Side-chain changes in a nanobody against a lipocalin-like protein

The starting design was a 126-residue nanobody modelled against a lipocalin-like domain-containing protein from Bacteroidota.

Starting design: QVQLVESGGGLVQPGGSLRLSCAASGFSSLFYSRLSLGWFRQAPGQGLEAVAAISGRGGSTYYADSVKGRFTISRDNSKNTLYLQMNSLRAEDTAVYYCAASATPDFYFLFGFDWWGQGTLVTVSS

Target: MVKVIFSNSKIYKMKTILSLLCFFSAAFTYAQSPVGKWKKISHVSSYEGQTFDSHKALLQSRPCAAKVIWEINEDGTFRQNLEASGCDESYKKIQTKMYSQSVWKLAGNKLFIGGKEGIGQNYTISISGNKLVMTGTDGQGTITYQKS

The predicted pose of the binder on its target:
């Protein structure tokens, strides 16, 4: 399989059992792309010593927001897709317009989302299974998405 | 249950001033203080434009280039009220003005203002 740990050689087969085990452990730690379709699950922040889930609060007044799809697209666009949400047409029109020029950019685990002019939000992201966690770098709190 | 209601619109001459208010109801004072708030406008035959915004954390503000230096956004969390002071008004400021709220205290306008008022008309004409 591996002639050396990072070689493309297929002859060097596991002469070090410990290296094989470390090798398999390292192979499972690849960073995943945030590209995909996501449902927002929570947005938790701290303010004046208290935590608050603003997404849960929104759902109390606007339950259709639970069915909105957040799209991180390969073409660099970031969109809120409300087509199947069941939200009223005037709300869908405003939300679609607000995100019509949104873009994203990733460097390592640092995600930028905002306008083309560079005004926007910065996050540190982690992806584990079907969850994308975006932790704001400027006190925006932590947004949790689930793959839809 | 949750409502945002704008007031203070009307007819004004170019160079004049106007102050818009947005009263929020259905929010507790603590929850209101965490909201990001904004003013948007739609001129006849035009799309919706973000005018100004103010965060729930630290009171950071944003202004569209077309209104910088002329408009001032402010909020009074004790009264659940948002304001837009509009000075040096121009004909191109004629629009229906909407207040809006986002559940995200540090949300920039790019991520969902989720509550909207009905709008108040501002007409700037001689």
């Amino acid at each position: 399989m591996v002639k050396v740990i990072f070689s493309n050689s297929k002859i060097y087969k596991m002469k070090t059992i410990l290296s094989l085990l470390c090798f398999f452990s390292a192979a499972f730690t690849y960073a995943q792309s945030p590209v995909g379709k996501w449902k927002k699950i929570s947005h938790v922040s701290s303010y004046e010593g208290q935590t608050f889930d603003s997404h849960k609060a929104l759902l109390q007044s606007r339950p259709c927001a639970a069915k909105v799809i957040w799209e991180i697209n390969e073409d660099g666009t970031f969109r809120q897709n409300l087509e199947a949400s069941g939200c009223d047409e005037s709300y869908k029109k405003i939300q679609t317009k607000m995100y019509s020029q949104s873009v994203w950019k990733l460097a390592g685990n640092k995600l930028f989302i905002g306008g083309k002019e560079g005004i926007g939000q910065n996050y540190t992201i982690s992806i584990s299974g079907n969850k994308l966690v975006m932790t704001g770098t400027d006190g925006q709190g932590t947004i949790t998405y689930q793959k839809s | 249950q949750v409502q945002l209601v704008e007031s203070g619109g009307g007819l004004v001459q170019p160079g004049g001033s106007l102050r818009l208010s947005c009263a929020a109801s259905g929010f507790s004072s603590l929850f209101y203080s965490r909201l990001s708030l904004g003013w948007f406008r739609q001129a006849p035959g035009q799309g919706l434009e973000a005018v100004a915004a103010i965060s729930g954390r630290g009171g950071s503000t944003y202004y569209a280039d077309s209104v910088k230096g002329r408009f001032t956004i402010s909020r009074d969390n004790s009264k659940n009220t948002l304001y837009l002071q509009m000075n040096s008004l121009r004909a191109e400021d004629t629009a229906v003005y909407y207040c809006a709220a986002s559940a995200t205290p540090d949300f920039y306008f790019l991520f969902g203002f989720d509550w909207w008022g009905q709008g108040t008309l501002v007409t700037v004409s001689s």

Binding was never measured; all structures and outcomes here were computed predictions. Residues are numbered sequentially along each chain, not by an antibody scheme.

The binder's CDR1 loop lay against target strand residues S45, Y47 and F52, while CDR2 reached the target loop at G139. CDR3 stretched from target G120 and Q121 to the helices bearing L58, Y91 and Y99. Binder framework residues F40, L48 and W116 covered target I94, K97 and M98.

1. The first mutant was Y108L + D114Y, both in CDR3. Binder Y108 had rested on target G120 and Q121, while D114 had touched target L58 and hydrogen-bonded to Y91. The predicted effect on the binder's hold was a large loosening, so the start remained the running best. The mutant could not be placed reliably, and neither change could be blamed alone.

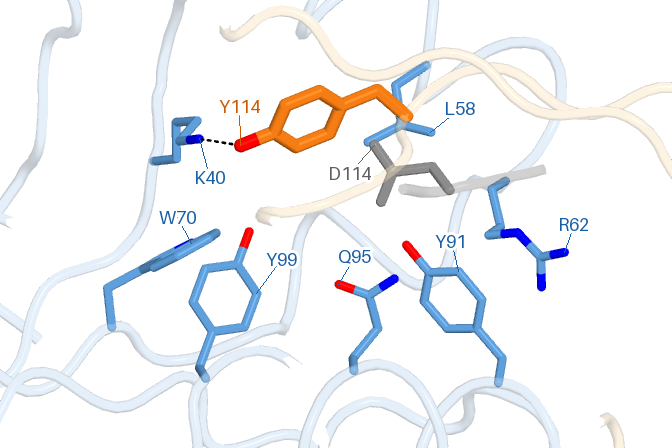
D114Y, with the old side chain gray, the new one orange and target residues, including L58, Y91 and Q95, blue. These views use one predicted model apiece and draw its polar contacts as dashes; the description keeps to bonds found in a majority of the models.

2. Y108Q replaced only the ring lying against target G120 and Q121. Carrying it, the binder formed a predicted interaction that about matched that of the running best, and the change was not kept. The glutamine merely grazed target I119, but binder F109 took over the tyrosine's contacts, which probably compensated.

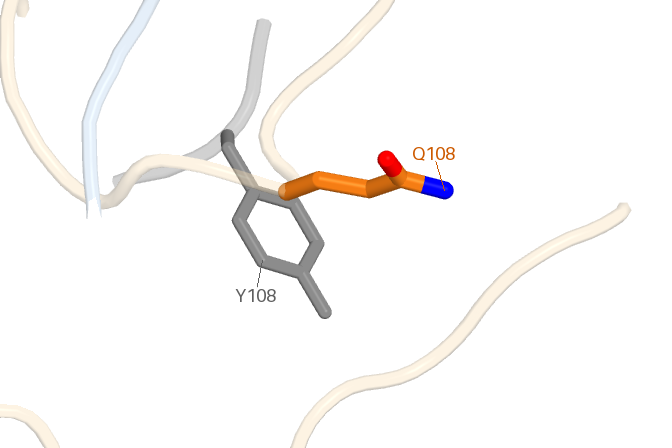
Y108Q, with the old binder overlaid on the new pose and no target residue near enough to draw.

3. F31W enlarged a CDR1 ring that had touched target F52. With this change, the binder was predicted to bind far more readily, and it became the running best. The tryptophan spread over target S45, S46, Y47, T51 and F52, and binder R34 gained a hydrogen bond to the target's G139 backbone. The broader indole probably covered these strands more fully.

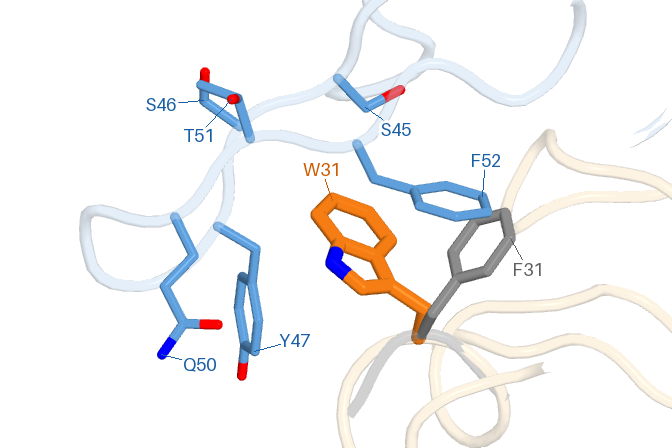
F31W beside target S45, Y47 and F52, with the old binder overlaid on the new pose.

4. L110N put an amide in place of a CDR3 leucine that had only brushed target M98. The mutant's modelled affinity was far lower than that of the running best, and the leucine stayed. The asparagine made glancing contacts with target M98, Y99, S102, G114 and G115, which did not explain so large a loss.

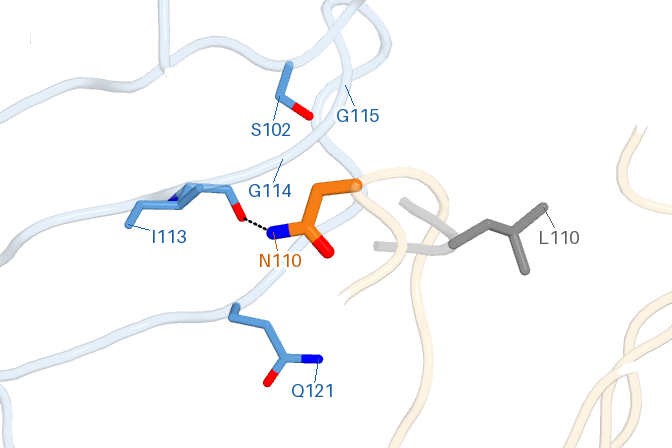
L110N near target S102, G114 and G115, with the old binder overlaid on the new pose.

5. R34K + D114G altered CDR1 and CDR3. Binder R34 had leaned on target Y47 and bonded to the G139 backbone; binder D114 had touched target L58 and hydrogen-bonded to Q95 and, through its backbone, Y91. The binder bearing both was predicted to stick far worse than the running best and was dropped. No dependable pose emerged. Lysine's shorter reach or glycine's flexibility may have contributed.

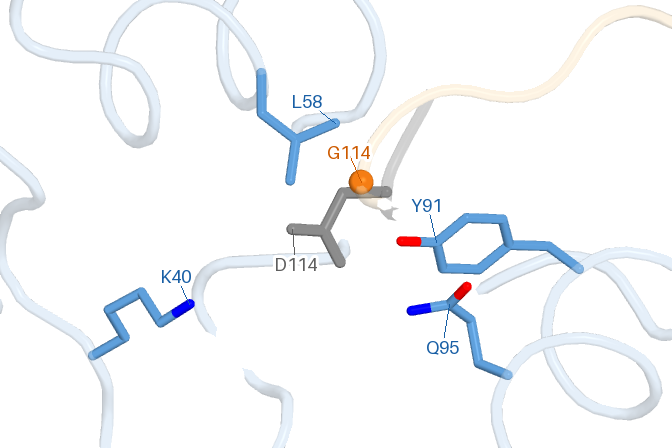
D114G near target L58, Y91 and Q95, with the mutant overlaid on the earlier pose.

6. R34L + D106E replaced the same arginine, beside target Y47 and G139, and a CDR3 aspartate near the like-charged target D138. The computed hold was far looser, and neither change was kept. Leucine still met target Y47, but its side chain could not hydrogen-bond, and the glutamate only skimmed target Q121. Losing the bond to G139 was one plausible cause.

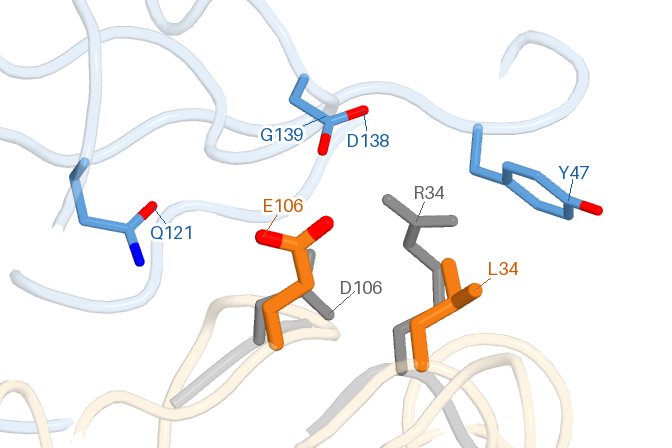
R34L + D106E among target Y47, Q121, D138 and G139.

7. F111I removed a CDR3 ring seated against target Y99, I113 and G114. Carrying it, the binder formed a far weaker predicted interaction than the running best, which stood. Isoleucine retained target Y99 and I113 but not G114, and binder R34 lost its bond to target G139. The cost may have come partly from this disturbance of CDR1.

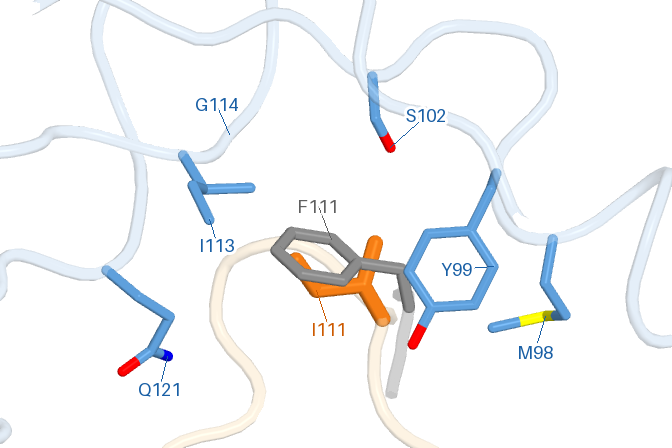
F111I among target Y99, I113 and G114.

8. D106Q + F109N neutralized the aspartate near target D138 and replaced a CDR3 ring lying on target Q101 and G115. So changed, the binder was expected to bind far less readily and was set aside. The glutamine lightly touched target Q121 and D138, and the asparagine target G115 and I119. Lost nonpolar contact may have outweighed any relief of repulsion, though the changes were not separated.

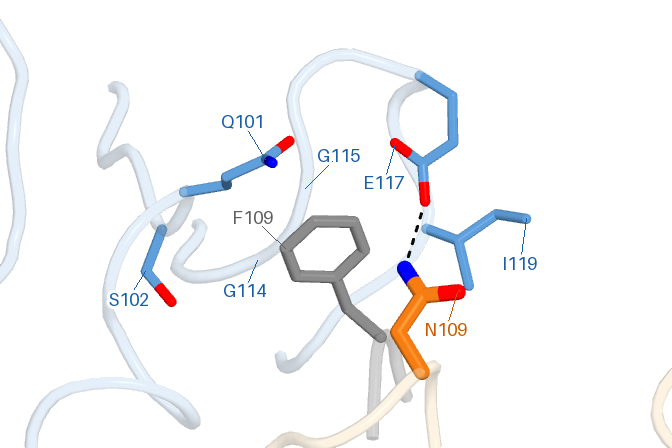
F109N near target Q101, G115 and I119.

9. W31S + R57K replaced the tryptophan covering the target strands and a CDR2 arginine salt-bridged to target D138. The mutant's predicted affinity was far lower than that of the running best, and it was discarded. Serine found no stable contact, while lysine lay against target Y47 instead of D138. Both the lost ring and the lost salt bridge could have mattered.

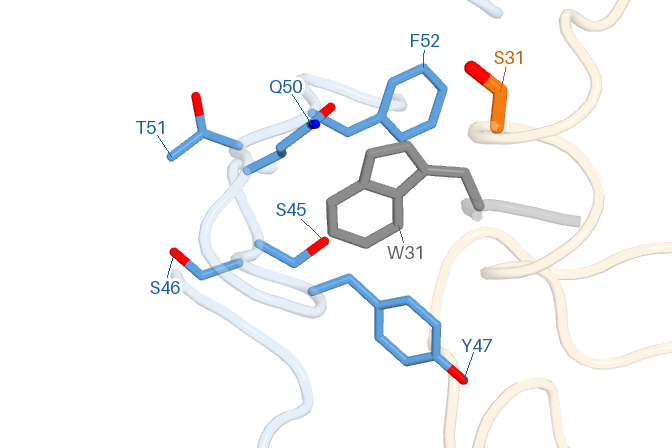
W31S beside target S45, Y47 and F52.

10. R34Y + L110N exchanged the arginine at target Y47 and G139 and the leucine brushing target M98. The binder bearing both was predicted to stick far better and became the running best. Tyrosine lay against target S45 and Y47 and hydrogen-bonded to S45 and the G139 backbone, while the asparagine's contacts stayed light. Because L110N alone had hurt, the gain pointed to the tyrosine, probably through its pairing of ring and hydroxyl.

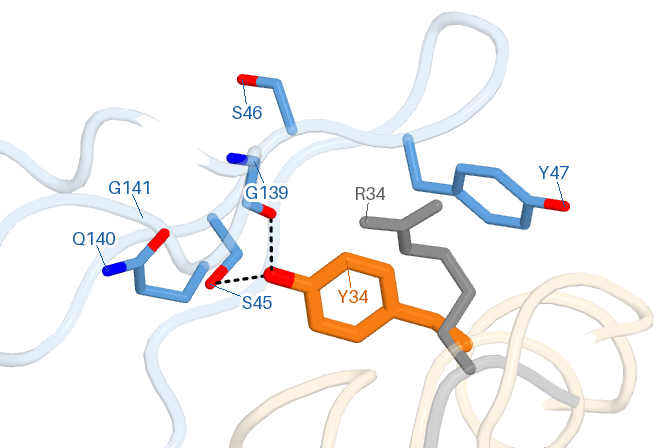
R34Y among target S45, Y47 and G139.

11. F111I was tried again, now that binder F111 only grazed target M98. The modelled hold was neither appreciably tighter nor looser, and the running best stood. Isoleucine settled against target Y99, I113, G114 and Q121, yet these added contacts brought no clear gain. The contrast with mutant 7 suggested that this position's preference depended on the rest of the binder.

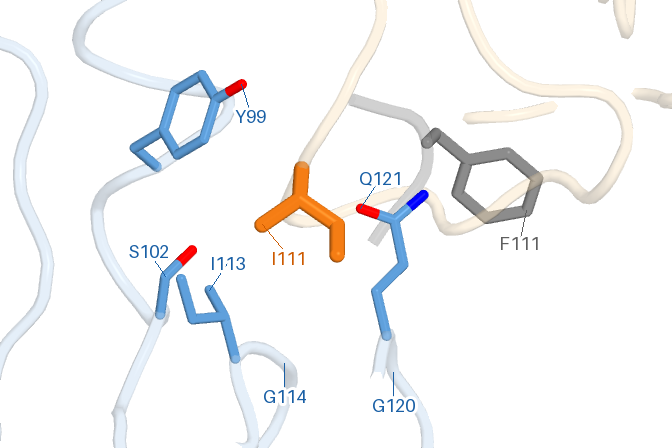
F111I near target Y99, I113 and Q121, with the old binder overlaid on the new pose.

12. W31H shrank the ring that now spanned target F52 and helical S54 and A57. Carrying it, the binder formed a far weaker computed interaction than the running best, so tryptophan stayed. Histidine met target Y47, Q50, T51 and F52 but missed the helix, and binder Y34 lost its hydrogen bonds. The smaller ring apparently seated CDR1 less favorably.

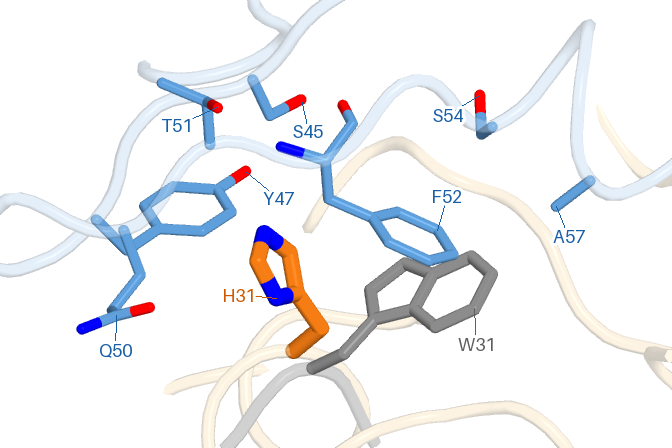
W31H among target Y47, F52, S54 and A57.

13. F109P + F111I replaced two CDR3 rings, the first without a lasting target contact and the second just reaching target M98. With these changes, the binder was predicted to bind more readily and became the running best. Proline brushed target M98, isoleucine met target I113 and Q121, and binder N110 settled onto target Q101 and S102. Since F111I alone had just been neutral, proline probably made the difference, perhaps by stiffening the loop.

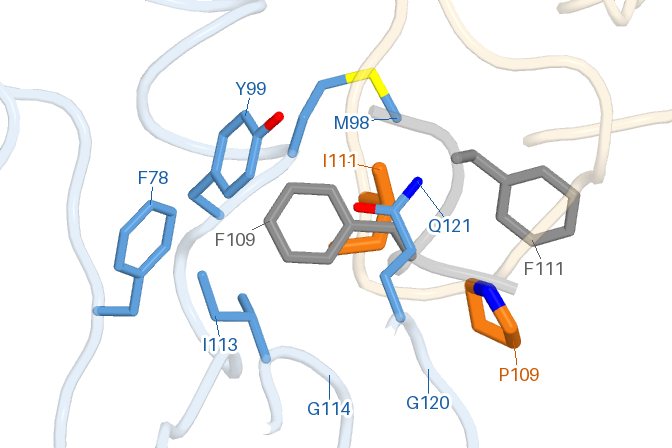
F109P + F111I near target M98, I113 and Q121.

14. W31V + S33M changed the tryptophan on target F52, S54 and A57 and a CDR1 serine skimming target Y47. The mutant's expected affinity was far lower than that of the running best, and neither change was kept. Valine touched target Y47 and F52, methionine scarcely reached target E48, and binder Y34 lost its bond to target S45. Losing the indole was the likelier cause, given mutant 12, but was not isolated.

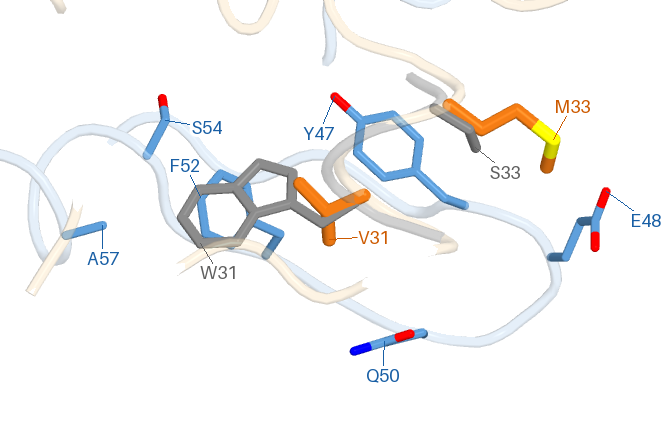
W31V + S33M beside target Y47, E48 and F52.

15. Y34W + T104H replaced the tyrosine bonded to target S45 and G139 and a CDR3 threonine that had hydrogen-bonded to target Q121 and touched Q140. The binder bearing both was predicted to stick worse than the running best and was dropped. The pose shifted, with tryptophan on target S45, S46, Y47 and F52 and histidine on target H43. Neither kept its predecessor's hydrogen bonds, a likely reason for the decline.

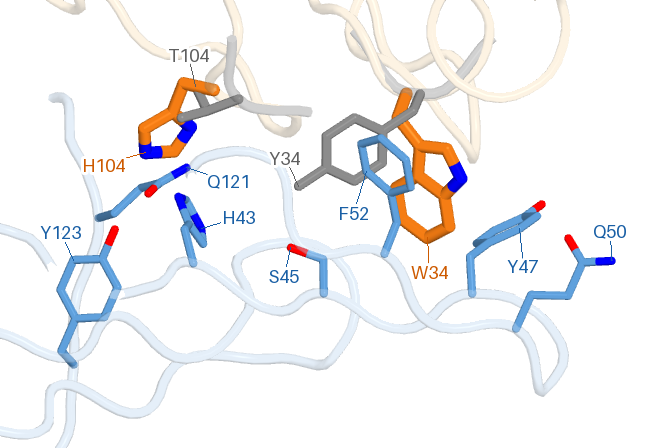
Y34W + T104H near target H43, S45, Y47 and Q121, with the old binder overlaid on the new pose.

The overall best was mutant 13, which carried F31W + R34Y + F109P + L110N + F111I and was predicted to bind far better than the start, with a confidently modelled interface.

Final design: QVQLVESGGGLVQPGGSLRLSCAASGFSSLWYSYLSLGWFRQAPGQGLEAVAAISGRGGSTYYADSVKGRFTISRDNSKNTLYLQMNSLRAEDTAVYYCAASATPDFYPNIGFDWWGQGTLVTVSS

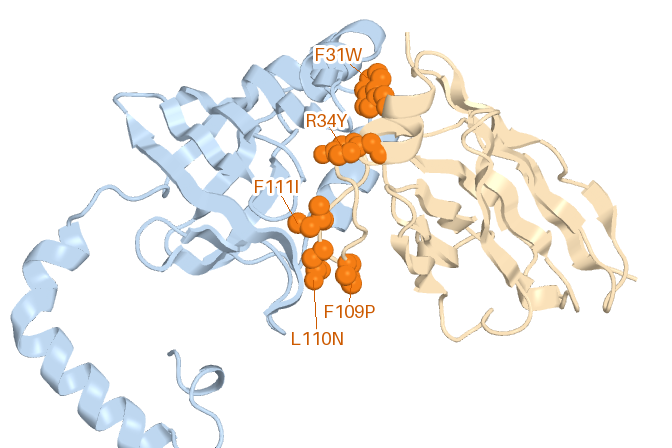
The final complex, with the target pale blue, the binder pale orange and side chains differing from the start as orange spheres.

The predictions favored two CDR1 aromatics above all: tryptophan at binder position 31, spanning target F52, S54 and A57, and tyrosine at 34, resting on target Y47 while bonding to S45 and G139. In CDR3 they favored proline at 109 alongside isoleucine at 111, although that isoleucine and asparagine at 110 had each been costly in an earlier setting.

The favored design also kept binder R57 at target D138, T104 at target Q121, and the nonpolar F40, L48, W115 and W116 against the target helices, though none was varied alone. The predictions argued against smaller residues at binder position 31 and, less directly, against side chains at 34 that gave up hydrogen bonding. Replacing binder D106 or D114 also fared poorly, but was tried only together with other changes.